# Minibinder variants against nitrate reductase

The target is nitrate reductase from Cyanophyceae, possibly a single domain of it.

Target sequence: MGLFDSSAANKISPAQLQQLKAWVYQTLSLDESSTPVSISQLTCTEPGCPPLETVIAVMTQPPKTYKIHQPAVEIEKDDIVQALNAKDS

Starting binder sequence: SAKNEIIRIIERFLKIKMLSFNDGWRAAYEILKAKNKKPEKFISDQKFQRALEDFFLLLIKTAGKPASKKDARLYKKALRRILKAVKKVQ

Folding the sequences together gives this model.
């Protein structure tokens, strides 16, 4: 993460955001029309954490949340699969 | 607009005297559906995103518990916080 990092460098496009949601629905085998998913990018305050983290909320009953310690723009499919499956152990 | 829709959703639920868990869950569901019409509008707003996340965590924490007036007050407080934040979203 460079000295010239700005909000524009971490700004997620609508297409990228839709891709992240698609990977969530695919990984959890959920129907987009019936289960809303929320992607949020928040500042991370934990020691050793990158400046931004991504929180995924899935509106099941009860709701579930998942945290990825990366900016949303850096997240790939494998990051989604790993984070969402980590609670299956 | 998605912003104005979220405002109207929250104002409707705040009229309920004692919010149940199901009321809170439905409010969150409706807010997310409205937000998801223009998600790029909201993702950069830290106050809105934090308020919404804290509401999700409250719902997770209170799921499956008996109804309580304390939790009803917490749901209202969470919704008021989201309302205040969403009014400031560009």
């Amino acid at each position: 993460m460079g000295l010239f990092d700005s909000s524009a460098a971490n700004k997620i496009s609508p297409a990228q955001l839709q891709q992240l949601k698609a990977w969530v629905y695919q990984t959890l085998s959920l129907d987009e029309s019936s289960t809303p998913v929320s992607i949020s990018q928040l500042t991370c305050t934990e020691p050793g954490c990158p400046p931004l983290e991504t929180v995924i909320a899935v509106m099941t009953q009860p709701p579930k949340t998942y945290k990825i310690h990366q900016p949303a723009v850096e997240i790939e499919k494998d990051d989604i699969v790993q984070a969402l499956n980590a609670k299956d152990s | 607009s998605a912003k104005n829709e979220i405002i109207r959703i929250i104002e409707r639920f705040l009229k309920i005297k004692m919010l149940s868990f199901n009321d809170g869950w439905r409010a969150a569901y409706e807010i997310l559906k409205a937000k998801n019409k223009k998600p790029e509008k909201f993702i950069s707003d830290q106050k809105f995103q934090r308020a919404l996340e804290d509401f999700f965590l409250l719902l997770i924490k209170t799921a499956g518990k008996p109804a309580s007036k304390k939790d009803a007050r917490l749901y209202k407080k969470a919704l008021r916080r989201i309302l205040k934040a969403v009014k400031k979203v560009q």

All structures and effects on binding are computed estimates, and none has been tested experimentally.

## 1. What does Ile43Thr + Glu53Arg do to the binder?

The variant ranks lower than the start, which remains the parent sequence. Binder Ile43 originally rests against target Ile12, Leu17 and Gln41, and binder Glu53 against target Leu42 and Val55. Small, polar threonine may suit its greasy patch poorly, but the variant cannot be placed reliably, and either change could be responsible.

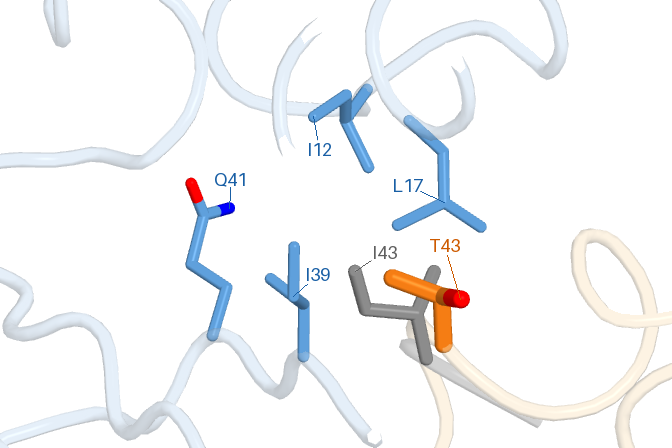
Ile43Thr is shown near target Ile12, Leu17, Ile39 and Gln41, with the old side chain gray, the new one orange and target residues blue. Dashes in these pictures mark polar contacts in a single prediction; the text follows the consensus of the predictions, so the two can differ.

## 2. How does Phe56Glu fare?

This change is a predicted loss. The binder's phenylalanine covers target Ala57 and Met59, whereas glutamate only grazes target Ser38 and Ala57. A charged group is probably a poor partner for this nonpolar surface.

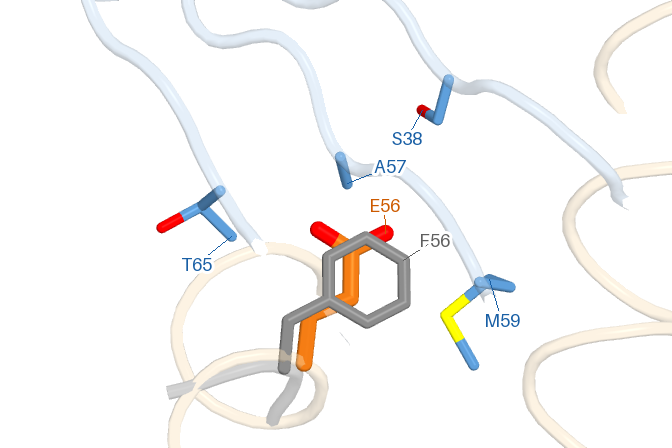
Phe56Glu is shown with target Ser38, Ala57, Met59 and Thr65.

## 3. What follows from Tyr29Met + Lys35Asn?

The predicted loss is large. In the parent sequence, Tyr29 leans on target Pro36, while binder Lys35 hydrogen-bonds to target Ser38 and the Ile39 backbone. Asparagine may be too short to make those bonds, although the variant's placement is uncertain and neither change is tested alone.

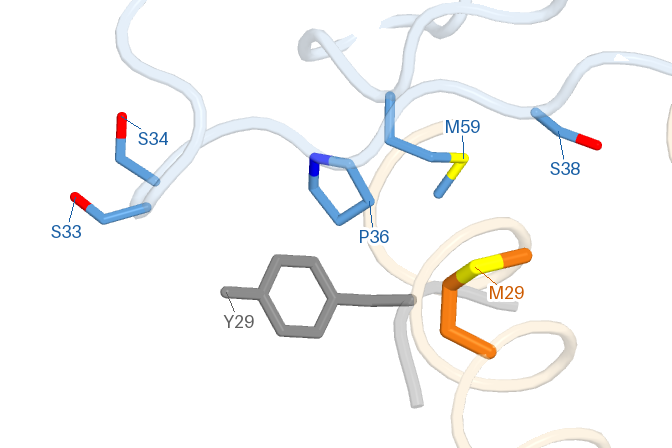
Tyr29Met, overlaid on the parent's pose, appears near target Pro36, Ser38 and Met59.

## 4. Where does Glu40Asp + Ile60Leu rank?

It ranks lower. Binder Glu40 originally touches target Pro14, and binder Ile60 meets target Pro63 and Lys64. Both changes preserve chemical character while altering reach or shape, but without a dependable model of the complex, the cause stays open.

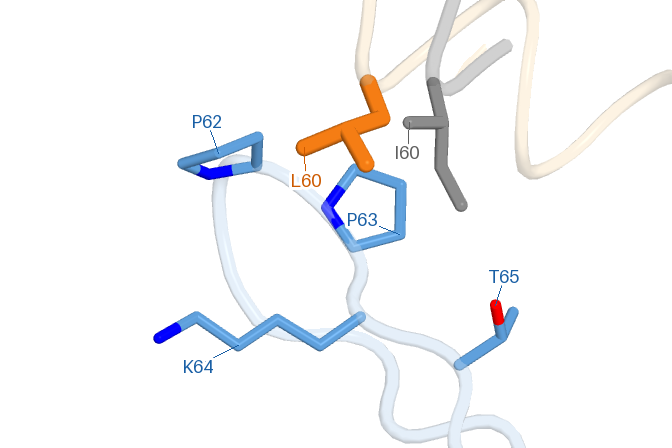
Ile60Leu is shown beside target Pro62, Pro63, Lys64 and Thr65.

## 5. What is the effect of Lys33Arg + Gln49Asn?

The pair brings a predicted gain and becomes the parent sequence. Binder residue 33 stays against target Pro36. Binder Asn49 keeps glutamine's hydrogen bond to target Ser40, adding contact with Leu42 and a bond to the Gln41 backbone on the same strand. Binder Ile43 also gains a backbone-to-backbone bond with target Gln41. The shorter amide may let the binder settle closer, though Arg33 could contribute.

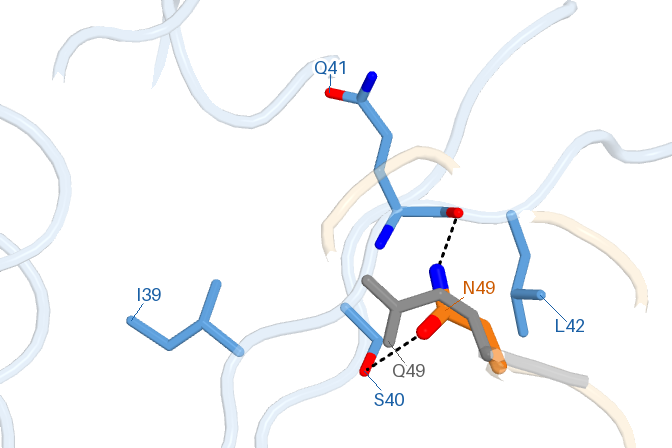
Gln49Asn is shown with target Ser40, Gln41 and Leu42.

## 6. What happens with Ala67Ser?

The ranking hardly moves, so the parent sequence stays. Neither side chain makes lasting contact with the target from this binder loop, which probably explains the indifference.

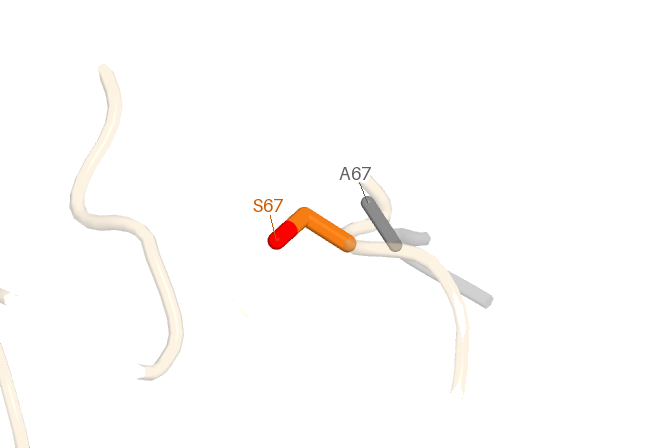
Ala67Ser is shown with no target residue close enough to draw.

## 7. How does Tyr29Ala + Phe56Ile compare?

This variant ranks higher and is carried forward. Binder Ala29 only brushes target Pro36, where tyrosine sat firmly. Binder residue 56 keeps target Met59 but trades Ala57 and Thr65 for Pro63. Unlike glutamate, isoleucine preserves a nonpolar partner for that patch.

Hydrogen bonds to target Ser40 and the Ile39 backbone are lost elsewhere, so the contacts do not readily explain the gain. Since the binder can spare Tyr29 here, Lys35Asn becomes the likelier cause of the loss in variant 3.

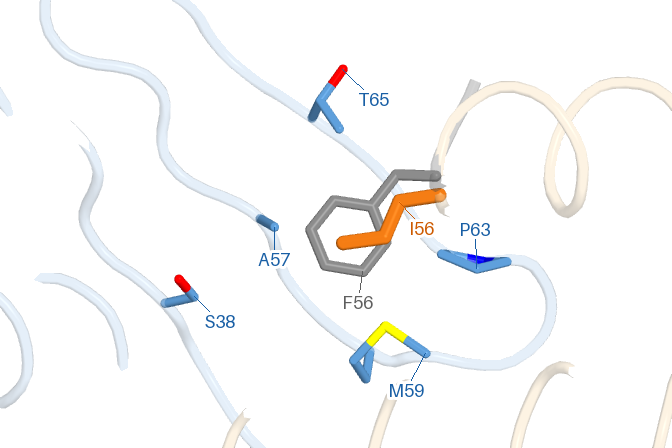
Phe56Ile appears among target Ala57, Met59, Pro63 and Thr65.

## 8. What does Leu32Val do?

The change is computed to be favorable and joins the parent sequence. Binder residue 32 keeps target Pro36 and Ser38 while exchanging Met59 for Val37. Hydrogen bonds return between binder Lys35 and the target Ile39 backbone, and between binder Asn49 and target Ser40. Compact valine plausibly lets its helix sit closer to the target strand.

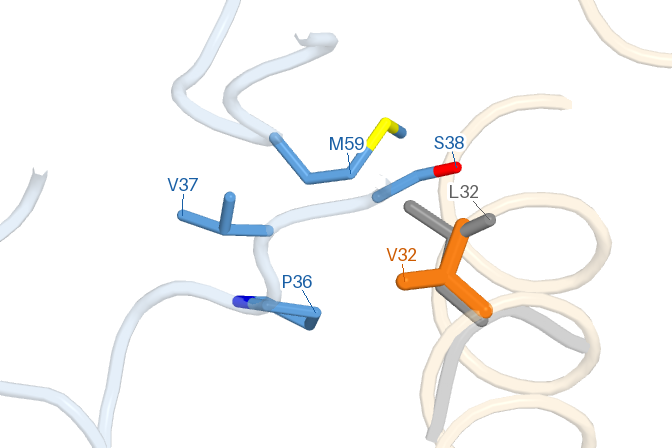
Leu32Val is shown with target Pro36, Val37, Ser38 and Met59.

## 9. Where does Ile43Tyr rank?

It ranks about level with the parent sequence and is set aside. Tyrosine retains isoleucine's contacts, including target Ile12, Leu17 and Ile39, and adds hydrogen bonds to target Gln41 and the Ala72 backbone. However, binder Lys35 and Ser44 lose bonds to target Ser40 and Gln41, respectively, perhaps canceling any benefit.

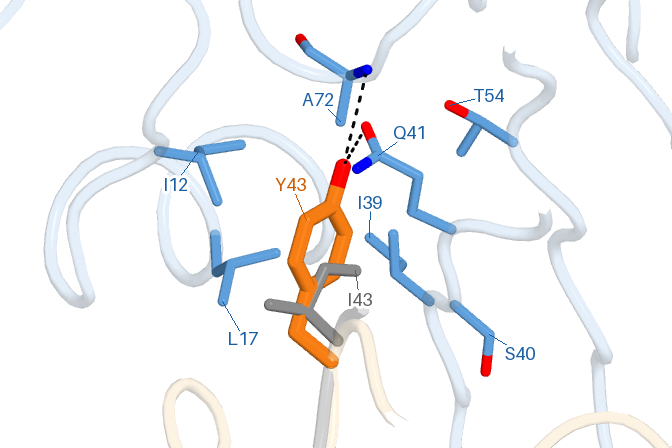
Ile43Tyr appears among target Ile12, Leu17, Ile39, Gln41 and Ala72.

## 10. What comes of Trp25Tyr + Glu53Tyr?

The pair is computed to be neutral and is not kept. Binder residue 25 still lies against target Met59, Gln61 and Pro63, while its hydrogen bond moves from the backbone of target Thr60 to that of Met59. Binder Tyr53 extends beyond target Val55 to Leu42, Thr65 and Lys67. Losing the bond from binder Asn49 to target Ser40 may offset this wider coverage.

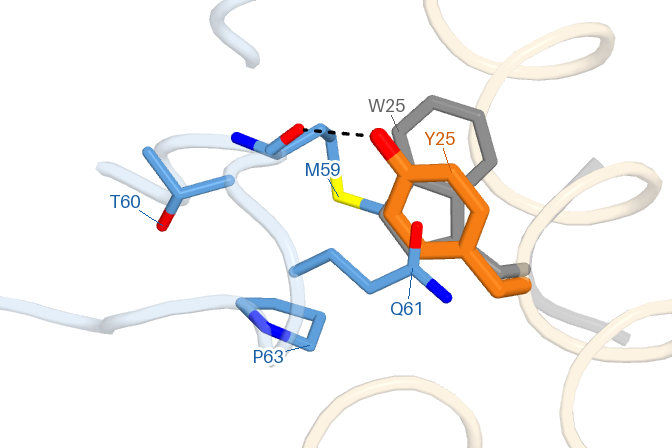
Trp25Tyr is shown with target Met59, Thr60, Gln61 and Pro63.

## 11. How does Ser44Asn fare?

No clear gain or loss is predicted, and binder Ser44 stays. Both side chains hydrogen-bond to target Gln41, so they seem interchangeable. New contacts from binder Phe21 and Asn22 to target Gln61 bring no evident advantage.

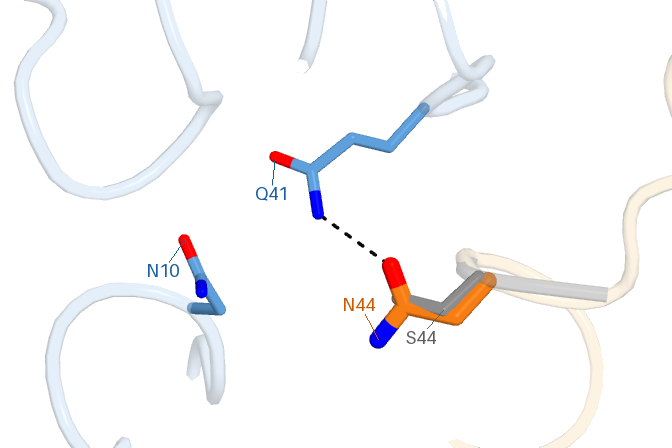
Ser44Asn appears beside target Asn10 and Gln41.

## 12. What is the effect of Glu53Trp?

The variant ranks much like the parent sequence, which is retained. Where glutamate touches target Val55, tryptophan also reaches target Leu42, Ile56, Thr65 and Lys67. Binder Asn49 again loses its bond to target Ser40, and binder Leu59 and Ile60 give up contacts. A bulky ring may gain surface at its neighbors' expense.

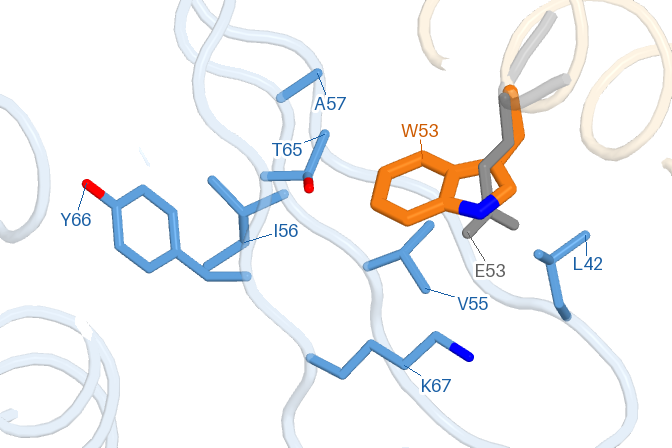
Glu53Trp is shown among target Leu42, Val55, Ile56, Thr65 and Lys67.

## 13. What happens with Val32Tyr?

This change is computed to be unfavorable. Tyrosine gives up valine's contacts with target Pro36 and Val37, lying on Ser38, Ala57 and Met59. Binder Lys35 and Asn49 both lose hydrogen bonds to the target backbone. Together with Leu32Val, this suggests that bulk here holds the binder away from the strand.

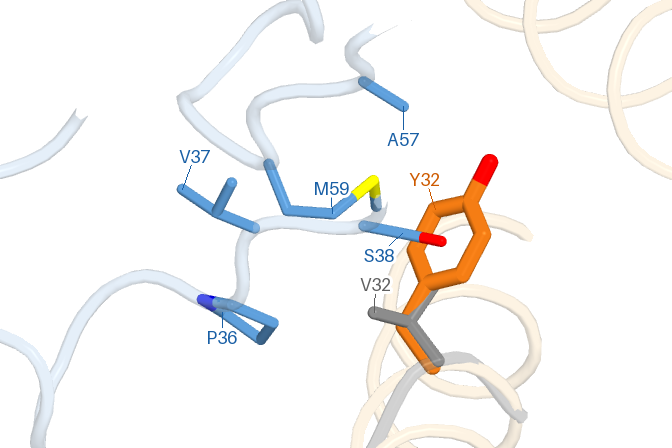
Val32Tyr appears with target Pro36, Val37, Ser38, Ala57 and Met59.

## 14. How does Trp25Tyr + Arg50Leu compare?

The ranking is essentially unchanged, and neither change is adopted. Binder Tyr25 again bonds to the backbone of target Met59 instead of Thr60. Binder Leu50 keeps arginine's contact with target Leu42 but loses its hydrogen bond to the Thr43 backbone, which seems dispensable in this combination.

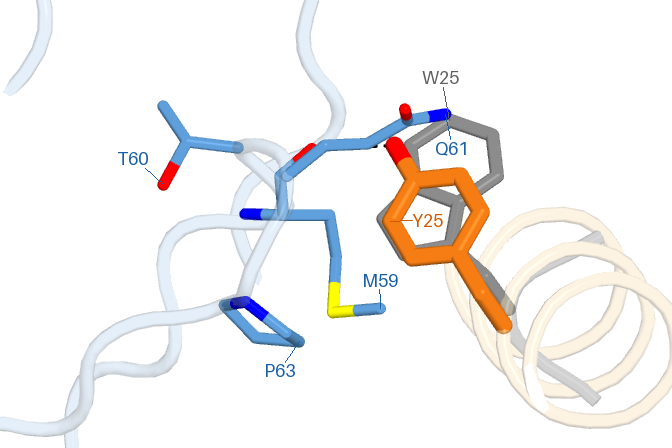
Trp25Tyr appears beside target Met59, Thr60, Gln61 and Pro63.

## 15. What follows from Phe21Asp + Asn36Arg?

The variant ranks far lower and binds in a different modeled pose. Binder Phe21 only skims target Pro62, and aspartate finds no stable partner. Binder Asn36 hydrogen-bonds to the target Val37 backbone, whereas arginine bonds to target Tyr25 and the Glu32 backbone. Long arginine may not fit beside the strand, though Asp21 could share the blame.

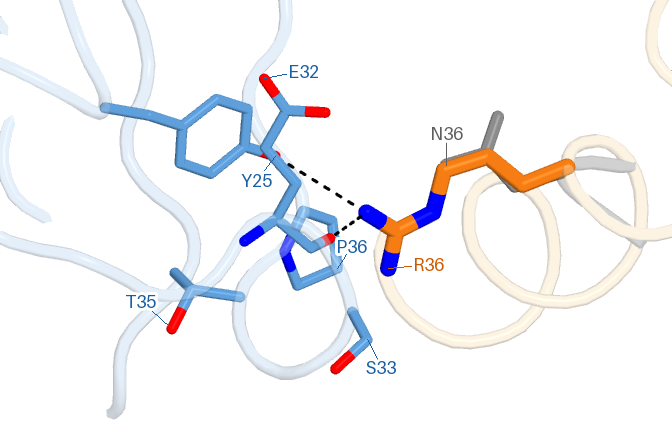
Asn36Arg is shown near target Tyr25, Glu32 and Pro36, with the old binder overlaid on the new pose.

## 16. What does Phe21Tyr + Ile43Leu do?

The predicted effect is neutral, leaving the parent sequence in place. Binder Tyr21 replaces a glancing contact with a hydrogen bond to target Gln61. Binder Leu43 loses target Ile12 but keeps isoleucine's other partners, including the backbone bond to target Gln41. These differences may balance out.

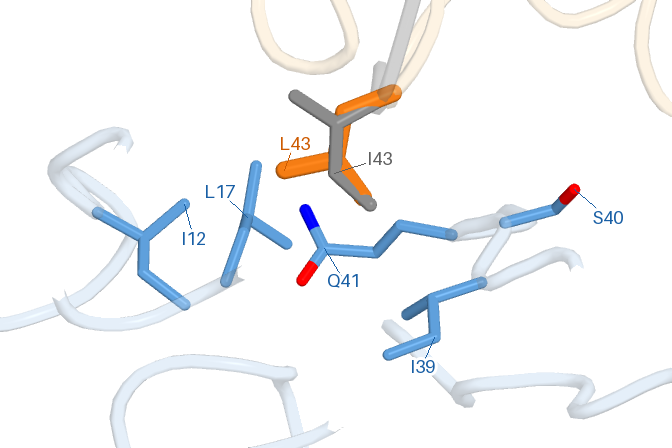
Ile43Leu is shown with target Ile12, Leu17, Ile39 and Gln41.

## 17. Where does Ser44Asp + Glu53Leu rank?

It roughly ties with the parent sequence and is not carried forward. Binder Asp44 preserves the hydrogen bond to target Gln41, and binder Leu53 preserves contact with target Val55. That nonpolar contact apparently does not depend on glutamate's charge.

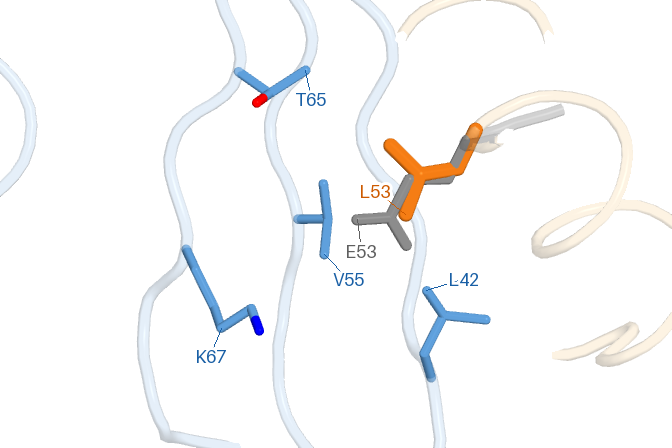
Glu53Leu appears near target Leu42, Val55, Thr65 and Lys67.

## What this target wants from a binder

Variant 8 is the best overall. It carries Tyr29Ala + Leu32Val + Lys33Arg + Gln49Asn + Phe56Ile and ranks far higher than the start.

Final binder sequence: SAKNEIIRIIERFLKIKMLSFNDGWRAAAEIVRAKNKKPEKFISDQKFNRALEDFILLLIKTAGKPASKKDARLYKKALRRILKAVKKVQ

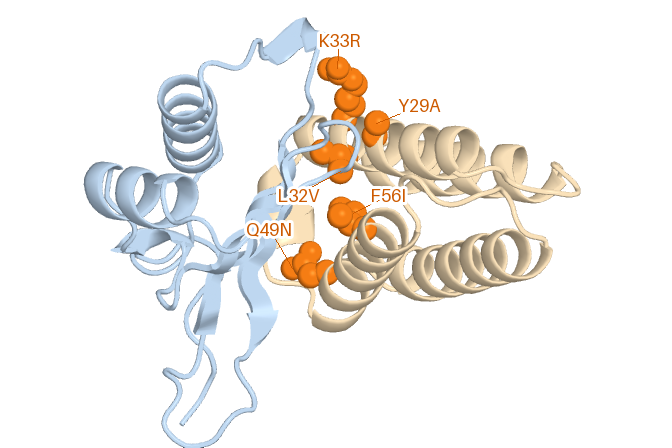
The final complex shows the target in pale blue, the binder in pale orange and side chains that differ from the start as orange spheres.

The predictions favor a close, hydrogen-bonded fit along the target strand from Val37 to Thr43. Binder Lys35, Asn36, Gln46 and Asn49 supply polar partners, joined by the Ile43 backbone, while compact Val32 appears to leave them room to reach.

Around that strand, the models favor covering nonpolar surfaces. A sizable hydrophobic or aromatic side chain at binder position 43 suits target Leu17 and Ile39. An aromatic hydrogen-bond donor at binder position 25 and isoleucines at 56 and 60 suit the region around target Met59 and Pro63.

Binder positions 44, 53 and 67 tolerate alternatives, but extra contacts at 53 bring no predicted gain. The clearest things to avoid are bulk at binder position 32 and a negative charge at 56. Paired changes also suggest caution about shortening binder Lys35, lengthening Asn36, or introducing Ile43Thr + Glu53Arg or Glu40Asp + Ile60Leu.